The starting design was a 67-residue helical minibinder, modelled with its fourth helix lying against a carboxymuconolactone decarboxylase family protein from Flaviflexus. All structures and binding outcomes here were computed predictions, and none was measured in an experiment.

Target sequence: MEKPGRLYIDRQHPLAYRSALEFVDTVKKIADEAGLGRDLVELINVRCSQINRCPSCLKAHVPQLVRAGIDATKIAVIPAWRDVALFSAEERAVLEMAELATELPQARDADARYDEIASVLTPDQVSAAAWIAVAINAFNRISILSGHPVR

Starting binder sequence: QNAYDFFKTKEQIKKFLEYLLEVSGDEELYNEIKEYLDEGKTGEEIFKEFEDPIFDYYMMAFVMWSN

Folding the sequences together gives this model.
Amino acid sequence: MEKPGRLYIDRQHPLAYRSALEFVDTVKKIADEAGLGRDLVELINVRCSQINRCPSCLKAHVPQLVRAGIDATKIAVIPAWRDVALFSAEERAVLEMAELATELPQARDADARYDEIASVLTPDQVSAAAWIAVAINAFNRISILSGHPVR
Amino acid sequence: QNAYDFFKTKEQIKKFLEYLLEVSGDEELYNEIKEYLDEGKTGEEIFKEFEDPIFDYYMMAFVMWSN
């Protein structure tokens, strides 16, 4: 559903949006260097976007999971990832990071959850996953506040 | 220096358009942007004249995906 007349903050201040794109470019390079694959990156993007209920973000990023080789059933059960045996240790770790980063300041047991993530991922991968979550959360907010339509 | 500097070449814009068609399936949008590109418009001119926000959030997705 479109929100006619809504101000698009990305269009109102295009220099800020350009800076945000450069930030994402840097974050993507960090993820690549850490060996955090596209599938793990897009799991973070999709999970954060589900929690924040960003429809344009889901429209853009769910197809990226398909391109990364994740089938439709596995995508559909992402919100219930804790309760199914379909996700690897690494996938569970990045999904935990996505939830932890997005739930702040309400996150419970944050230190214990962080320690569990760090027991699976390398330090570079922990940092990269956190940066991906920060980046997608920012863009979720840009799109939600702007009322970006789903196309 | 400003928003248009992110896509600096015709080839970068073309790659984005191909990506946009693939992930959105929006052939009408693809043709509209391609027409501007064929007219010789720069990335800045396209970005400023094309107010559809689908362009913006797919740009982020493209950057996050592409190498």

Along that helix, the binder's Met59, Met60, Val63 and Met64 covered a hydrophobic patch formed by the target's Leu21, Val24, Val41, Ile132, Ile136 and Phe139. Binder Pro53 sat at one end of the helix and Trp65 at the other. Around the edges, the binder's Glu22, Asp52 and Asp56 formed salt bridges with target Arg67, Arg151 and Arg11, respectively. This design served as the first reference, meaning the best design so far, from which each variant was made and against which it was judged.

Variant 1 was p.Asp26Lys + p.Glu51Asn. Both acidic residues sat in binder loops, Asp26 just brushing target Arg151 and Glu51 grazing target Tyr8 and Arg11. The modelled interface deteriorated sharply, and the binder could no longer be placed reliably. Removing negative charge and adding a lysine near target arginines may have been unfavorable, though neither mutation was tested separately.

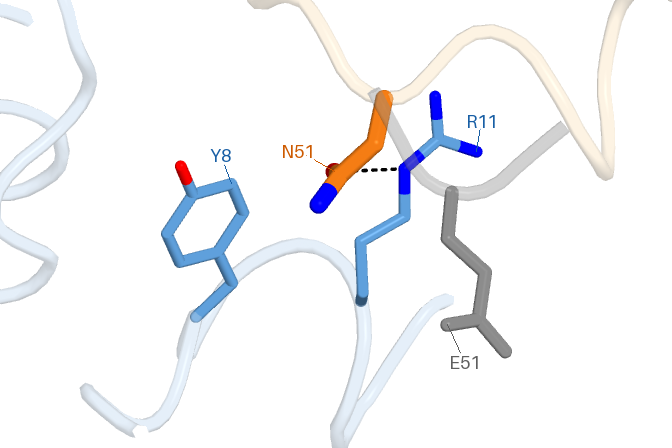
The p.Glu51Asn site near target Tyr8 and Arg11, with the old side chain in gray, the new one in orange and target residues in blue. Throughout, dashed lines are the polar contacts of just the one model drawn; the text counts only contacts that most of the models share.

Variant 2 made a single mutation in the binder's first helix, p.Ser24Tyr, where the serine only just reached target Lys59. The modelled interface improved, and this variant became the reference. Tyr24 rested against target Ala60 and Pro63 and hydrogen bonded to the Ala60 backbone. Its ring probably spanned a gap that serine was too short to fill. Elsewhere, binder Val23 met target Pro63, binder Phe6 reached target Asp25, and target Arg18 traded a nearby like charge, binder Lys8, for a salt bridge with binder Glu44. Hydrogen bonds from binder Tyr57 and Tyr58 to target Arg151 and Lys59 were lost.

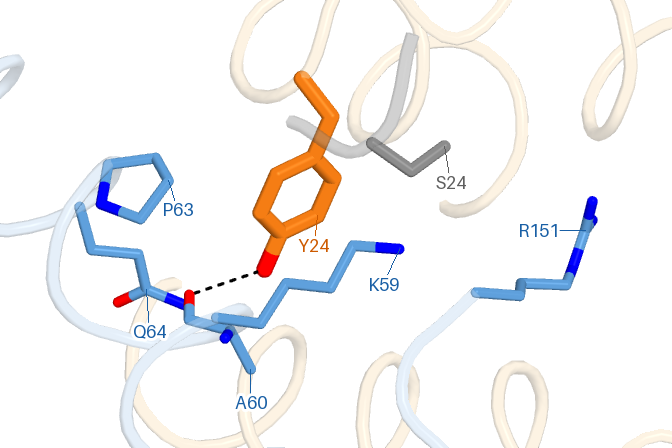
The p.Ser24Tyr site with target Lys59, Ala60, Pro63 and Gln64.

In variant 3, p.Phe47Lys changed a third-helix residue that lay against target Arg11, Pro14 and Tyr17 and made a backbone hydrogen bond to Arg11. A large deterioration of the modelled interface followed, leaving no dependable binding position. Lysine likely gave up the ring's broad contact while bringing a positive charge close to the arginine.

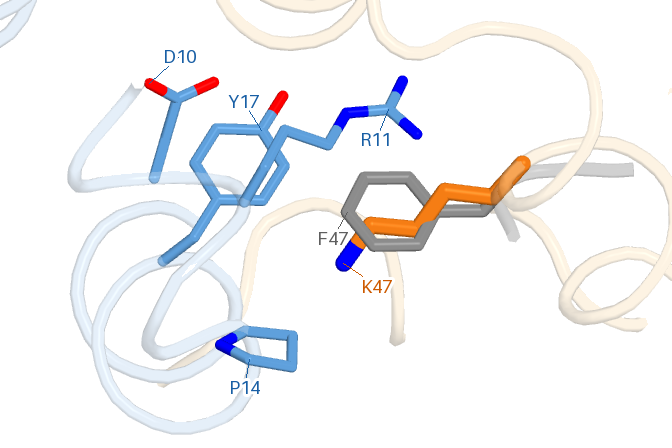
The p.Phe47Lys mutation laid onto the earlier pose, beside target Arg11, Pro14 and Tyr17.

Variant 4 combined p.Tyr19Leu + p.Met59Val. In the first helix, Tyr19 leaned on target Gln64 and hydrogen bonded to it, while Met59 in the fourth touched target Leu21. The modelled interface deteriorated greatly. Leu19 hardly reached target Gln64 and Arg67, Val59 only skimmed Leu21, and the salt bridges from binder Glu22 and Glu44 disappeared. Both replacements were shorter, and leucine had no hydroxyl to offer, so lost reach at either site could have been responsible.

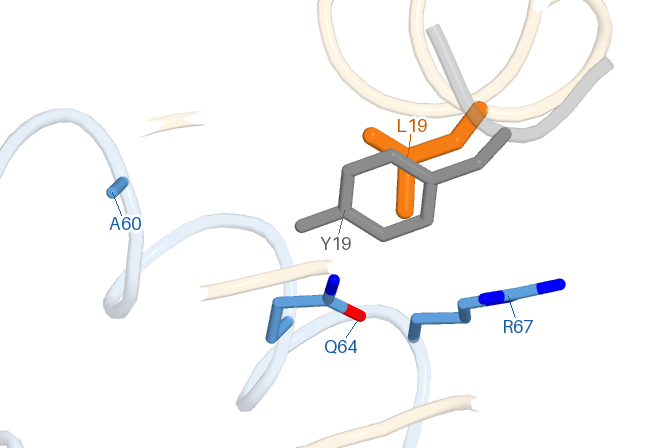
The p.Tyr19Leu site with target Ala60, Gln64 and Arg67.

Variant 5, p.Phe62Tyr, added a hydroxyl to a fourth-helix ring that had only glancing contact with target Gln64. The modelled interface deteriorated severely, and the binder's placement became uncertain. The old residue's contacts did not explain so large an effect.

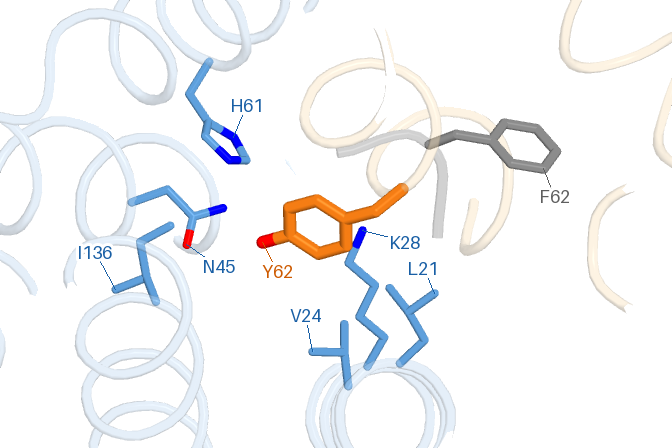
The p.Phe62Tyr mutation, shown with target residues including Leu21, Val24 and His61.

Variant 6 carried p.Asp56Trp + p.Val63Phe, both in the fourth helix. Asp56 formed a salt bridge with target Arg11, touched Tyr17 and shared a backbone hydrogen bond with it, and sat close to the like charge of target Asp10. Val63 nestled against target Val24 and Asp25. Here the modelled interface deteriorated. Trp56 kept the Tyr17 interactions but lost the salt bridge, and Phe63 contacted target Leu21 and Asp25 while leaving Val24. These losses may have outweighed both the relief of charge repulsion and new contacts from binder Ala3 and Tyr4 to target Pro14.

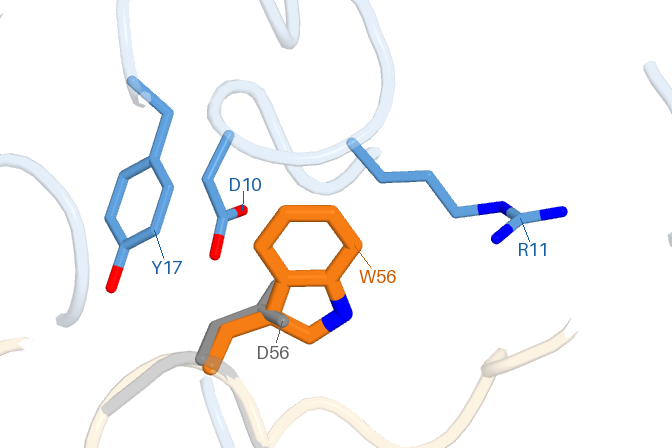
The p.Asp56Trp site among target Asp10, Arg11 and Tyr17.

At the end of the same helix, variant 7 introduced p.Met64Tyr + p.Trp65Tyr. In the reference, Met64 touched target Val24 and His61. Trp65 lay against target Arg38, Gln64 and Arg67, with a backbone hydrogen bond to Arg38. The pair made the modelled interface deteriorate drastically, with no trustworthy arrangement of the complex. A flexible chain had become a rigid ring and a broad indole had shrunk, and this variant could not separate the two effects.

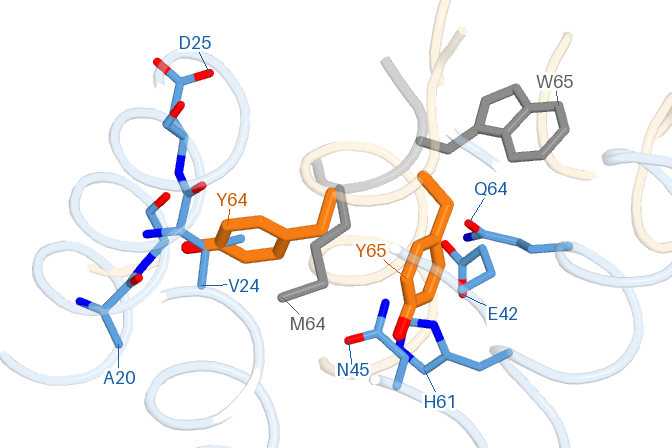
The p.Met64Tyr + p.Trp65Tyr pair overlaid on the earlier pose, with target Val24, His61 and Gln64.

Variant 8 took p.Met64Tyr alone, replacing the methionine beside target Val24 and His61 while keeping binder Trp65. Again the modelled interface deteriorated steeply and no clear placement emerged, so this mutation was sufficient to do the damage. Methionine can bend to fit a hydrophobic recess, and tyrosine was probably too bulky or too polar for this one.

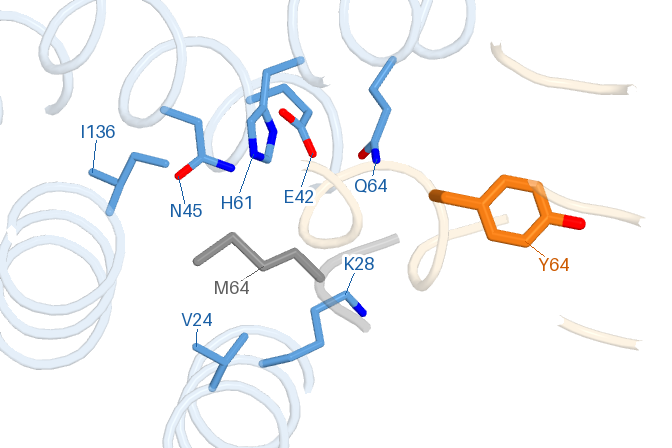
The p.Met64Tyr mutation set onto the earlier pose, near target Val24, Asn45, His61 and Ile136.

Variant 9 was p.Asp56Glu + p.Trp65Tyr, lengthening the acid paired with target Arg11 and shrinking the ring beside target Arg38, Gln64 and Arg67. The modelled interface deteriorated heavily, and the binder's position was left unresolved. Each mutation preserved its side chain's general character, which suggested that exact shape mattered at one site or both.

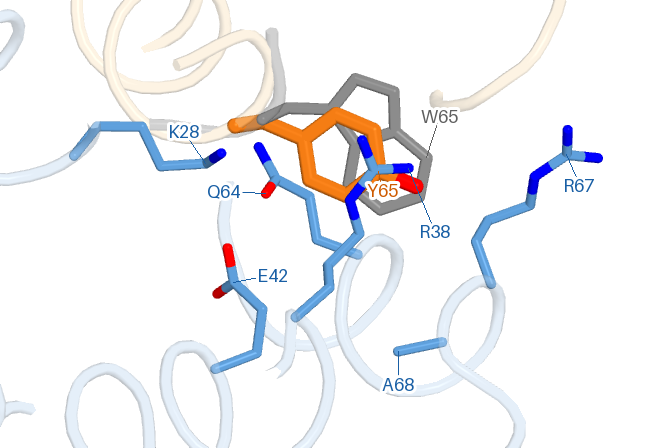
The p.Trp65Tyr mutation superimposed on the earlier pose, with target Arg38, Gln64, Arg67 and Ala68.

Near the binder's N-terminus, variant 10 made p.Asn2Lys in a loop residue that scarcely met target Glu22. The deterioration of the modelled interface was large, and no reliable complex was predicted. A lysine near a glutamate might have seemed attractive, and the contacts offered no explanation for the result.

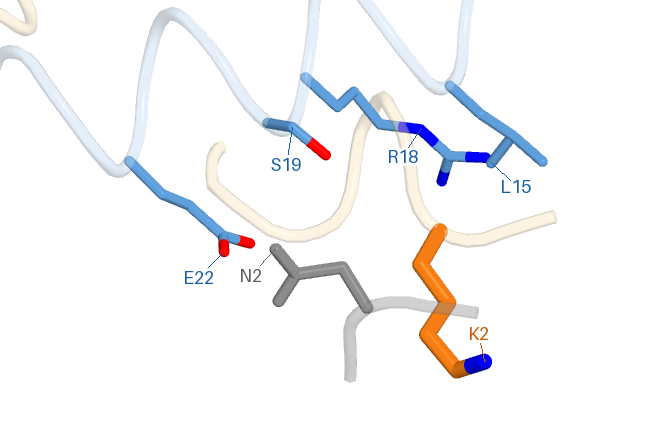
The p.Asn2Lys mutation laid onto the earlier pose, near target Leu15, Arg18, Ser19 and Glu22.

Variant 11 joined p.Phe6Glu + p.Pro53Trp. Phe6 reached from a loop to target Asp25, and Pro53 fitted against target Tyr8, His148 and Pro149. With both replaced, the modelled interface deteriorated sharply and lacked a credible binding geometry. Glutamate may have been repelled by Asp25, tryptophan may have crowded the proline's site, or both.

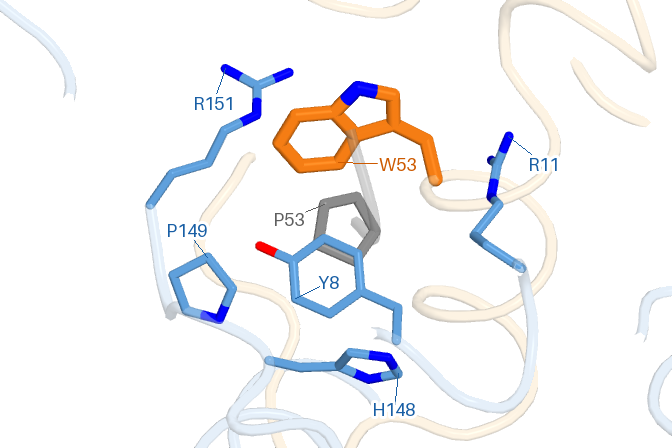
The p.Pro53Trp mutation overlaid on the earlier pose, beside target Tyr8, His148 and Pro149.

Variant 12, p.Asp56Glu + p.Ser66Pro, altered the acid next to target Asp10, Arg11 and Tyr17, along with a loop serine that grazed target Lys28. The modelled interface deteriorated greatly, leaving the placement in doubt. The longer acid was shared with variant 9 and so came under suspicion, but proline could also have strained the backbone just past the fourth helix.

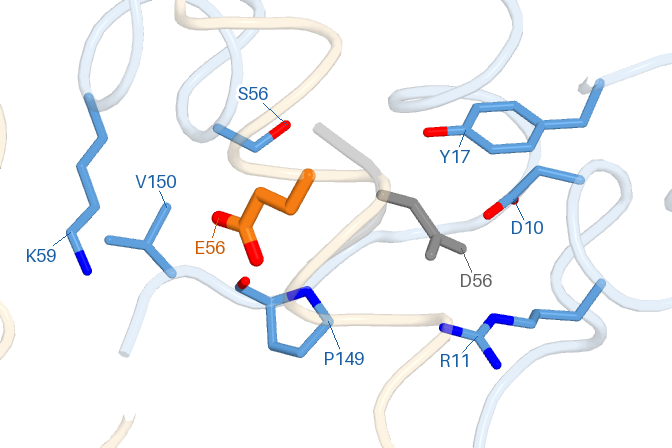
The p.Asp56Glu mutation set onto the earlier pose, with target Asp10, Arg11 and Tyr17.

Variant 13 carried p.Phe50Leu + p.Phe62Tyr. Phe50, in the loop before the fourth helix, made a backbone hydrogen bond to target Arg11, and Phe62 lightly brushed target Gln64. The modelled interface improved greatly, and both mutations joined Tyr24 in the new reference. Leu50 kept the backbone bond, and Tyr62 still had little contact with Gln64. The shifts came elsewhere: binder Asp26 gained a salt bridge with target Arg151, and binder Val23 and Ile54 reached target Arg67 and Ser56, while binder Glu22 lost its bridge to Arg67.

Only Leu50 separated this design from variant 5, so it made the difference when Tyr62 was present. Whether it would have helped alone was untested. The pair may have subtly reseated the binder's helices, since the local contacts did not account for the gain.

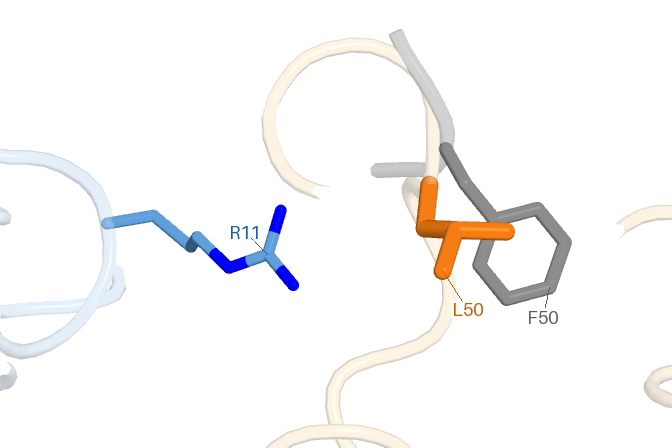
The p.Phe50Leu site beside target Arg11.

Variant 14 made p.Pro53Ser at the start of the fourth helix, where the proline now rested on target Tyr8 and His148. The modelled interface deteriorated severely, and the binder found no convincing position. Serine probably lacked both the compact nonpolar surface that suited those rings and the backbone rigidity that proline supplied.

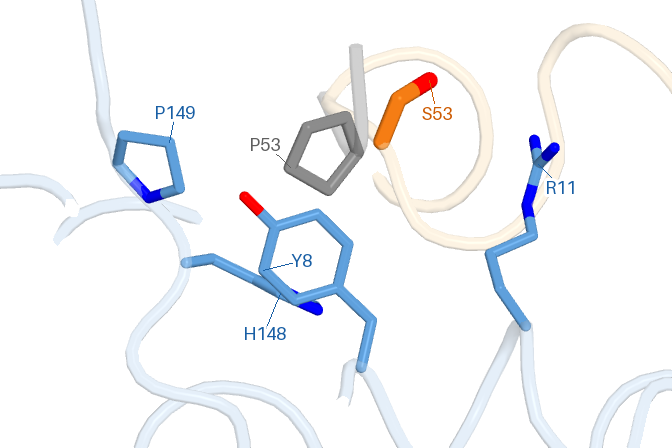
The p.Pro53Ser mutation superimposed on the earlier pose, near target Tyr8, His148 and Pro149.

In variant 15, the mutations were p.Tyr24Ala + p.Val63Ser. Tyr24 covered target Ala60 and Pro63 and hydrogen bonded to the Ala60 backbone, while Val63 touched target Leu21, Val24 and Asp25. A steep deterioration of the modelled interface left no dependable pose. Both mutations removed nonpolar surface, and alanine also gave up the hydroxyl, so either or both could have contributed.

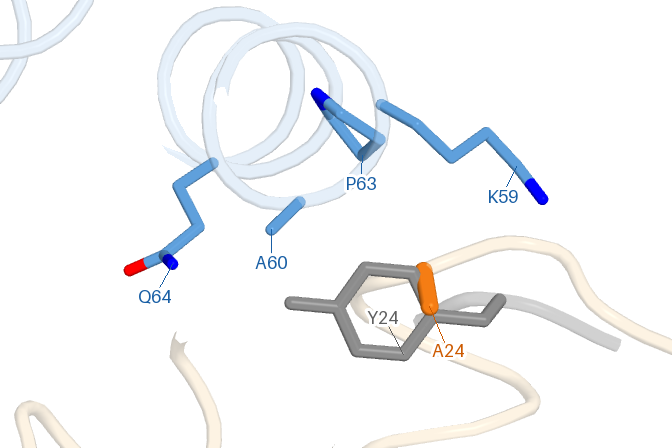
The p.Tyr24Ala site with target Lys59, Ala60, Pro63 and Gln64.

Variant 16 paired p.Leu50Gln + p.Pro53Tyr, changing the residue whose backbone bonded to target Arg11 and the proline against target Tyr8 and His148. The modelled interface deteriorated drastically, and the complex was poorly defined. This fitted a preference for proline's shape and rigidity, as the serine and tryptophan variants had, although the polar glutamine may have added to the loss.

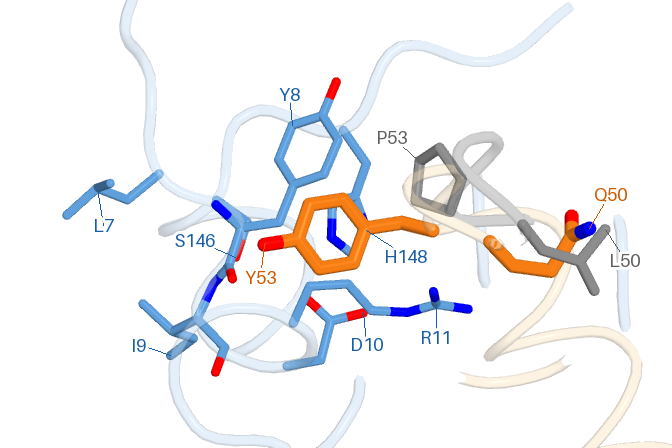
The p.Leu50Gln + p.Pro53Tyr pair laid onto the earlier pose, with target Tyr8, Arg11 and His148.

Variant 17 was p.Phe47Asp + p.Leu50Tyr. Both old residues made backbone hydrogen bonds to target Arg11, and Phe47 also lay across target Arg11, Pro14 and Tyr17. The modelled interface deteriorated by a wide margin, with no reliable placement. Variants with either charge at binder position 47 had now fared badly, suggesting that the missing ring mattered more than the sign of the charge. The part played by Tyr50 could not be separated.

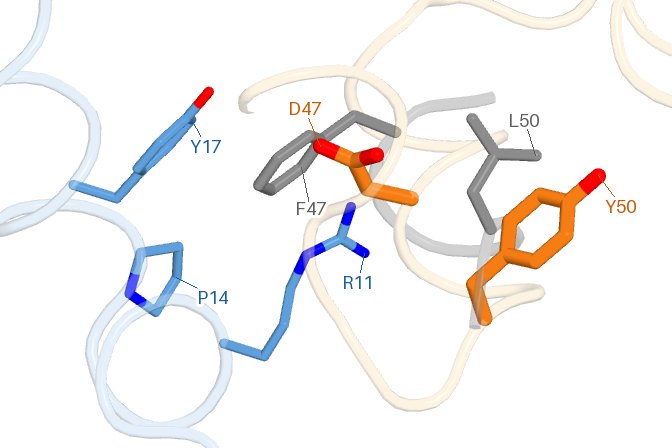
The p.Phe47Asp + p.Leu50Tyr pair overlaid on the earlier pose, beside target Arg11, Pro14 and Tyr17.

The best design overall was variant 13, carrying p.Ser24Tyr + p.Phe50Leu + p.Phe62Tyr. Its modelled interface was greatly improved over the start and was predicted with confidence.

Final binder sequence: QNAYDFFKTKEQIKKFLEYLLEVYGDEELYNEIKEYLDEGKTGEEIFKELEDPIFDYYMMAYVMWSN

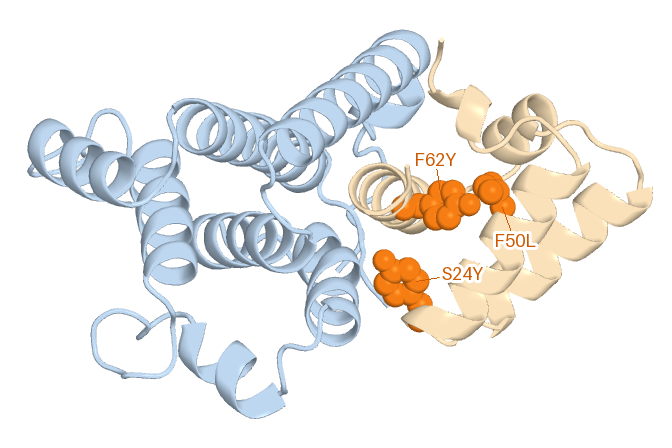
The whole final complex, with the target in pale blue, the binder in pale orange and side chains that differ from the start as orange spheres.

For this target, the predictions favored a binder helix with a closely fitted hydrophobic face: flexible Met59, Met60 and Met64 and compact Val63 over the patch around target Leu21 and Val24. They favored Pro53 at the start of that helix and a nonpolar ring, Phe47, against target Arg11, Pro14 and Tyr17. The binder's aromatic Tyr57, Tyr58 and Trp65 broadened the contact, though none was changed alone. At the edges, the preferred design had Tyr24 reaching target Ala60 and Pro63, Tyr19 hydrogen bonding to target Gln64, and Leu50 together with Tyr62. Binder acids faced target arginines, with Asp56 at Arg11 and Asp26, Glu28 and Asp52 around Arg151.

As single mutations in the binder, the predictions disfavored lysine at positions 2 and 47, serine at 53, tyrosine at 64, and tyrosine at 62 while Phe50 remained. With less certainty, because the mutations came in pairs, they also argued against stripping acids from the rim, shortening side chains that reached the target, and resizing Asp56, Val63 or Trp65.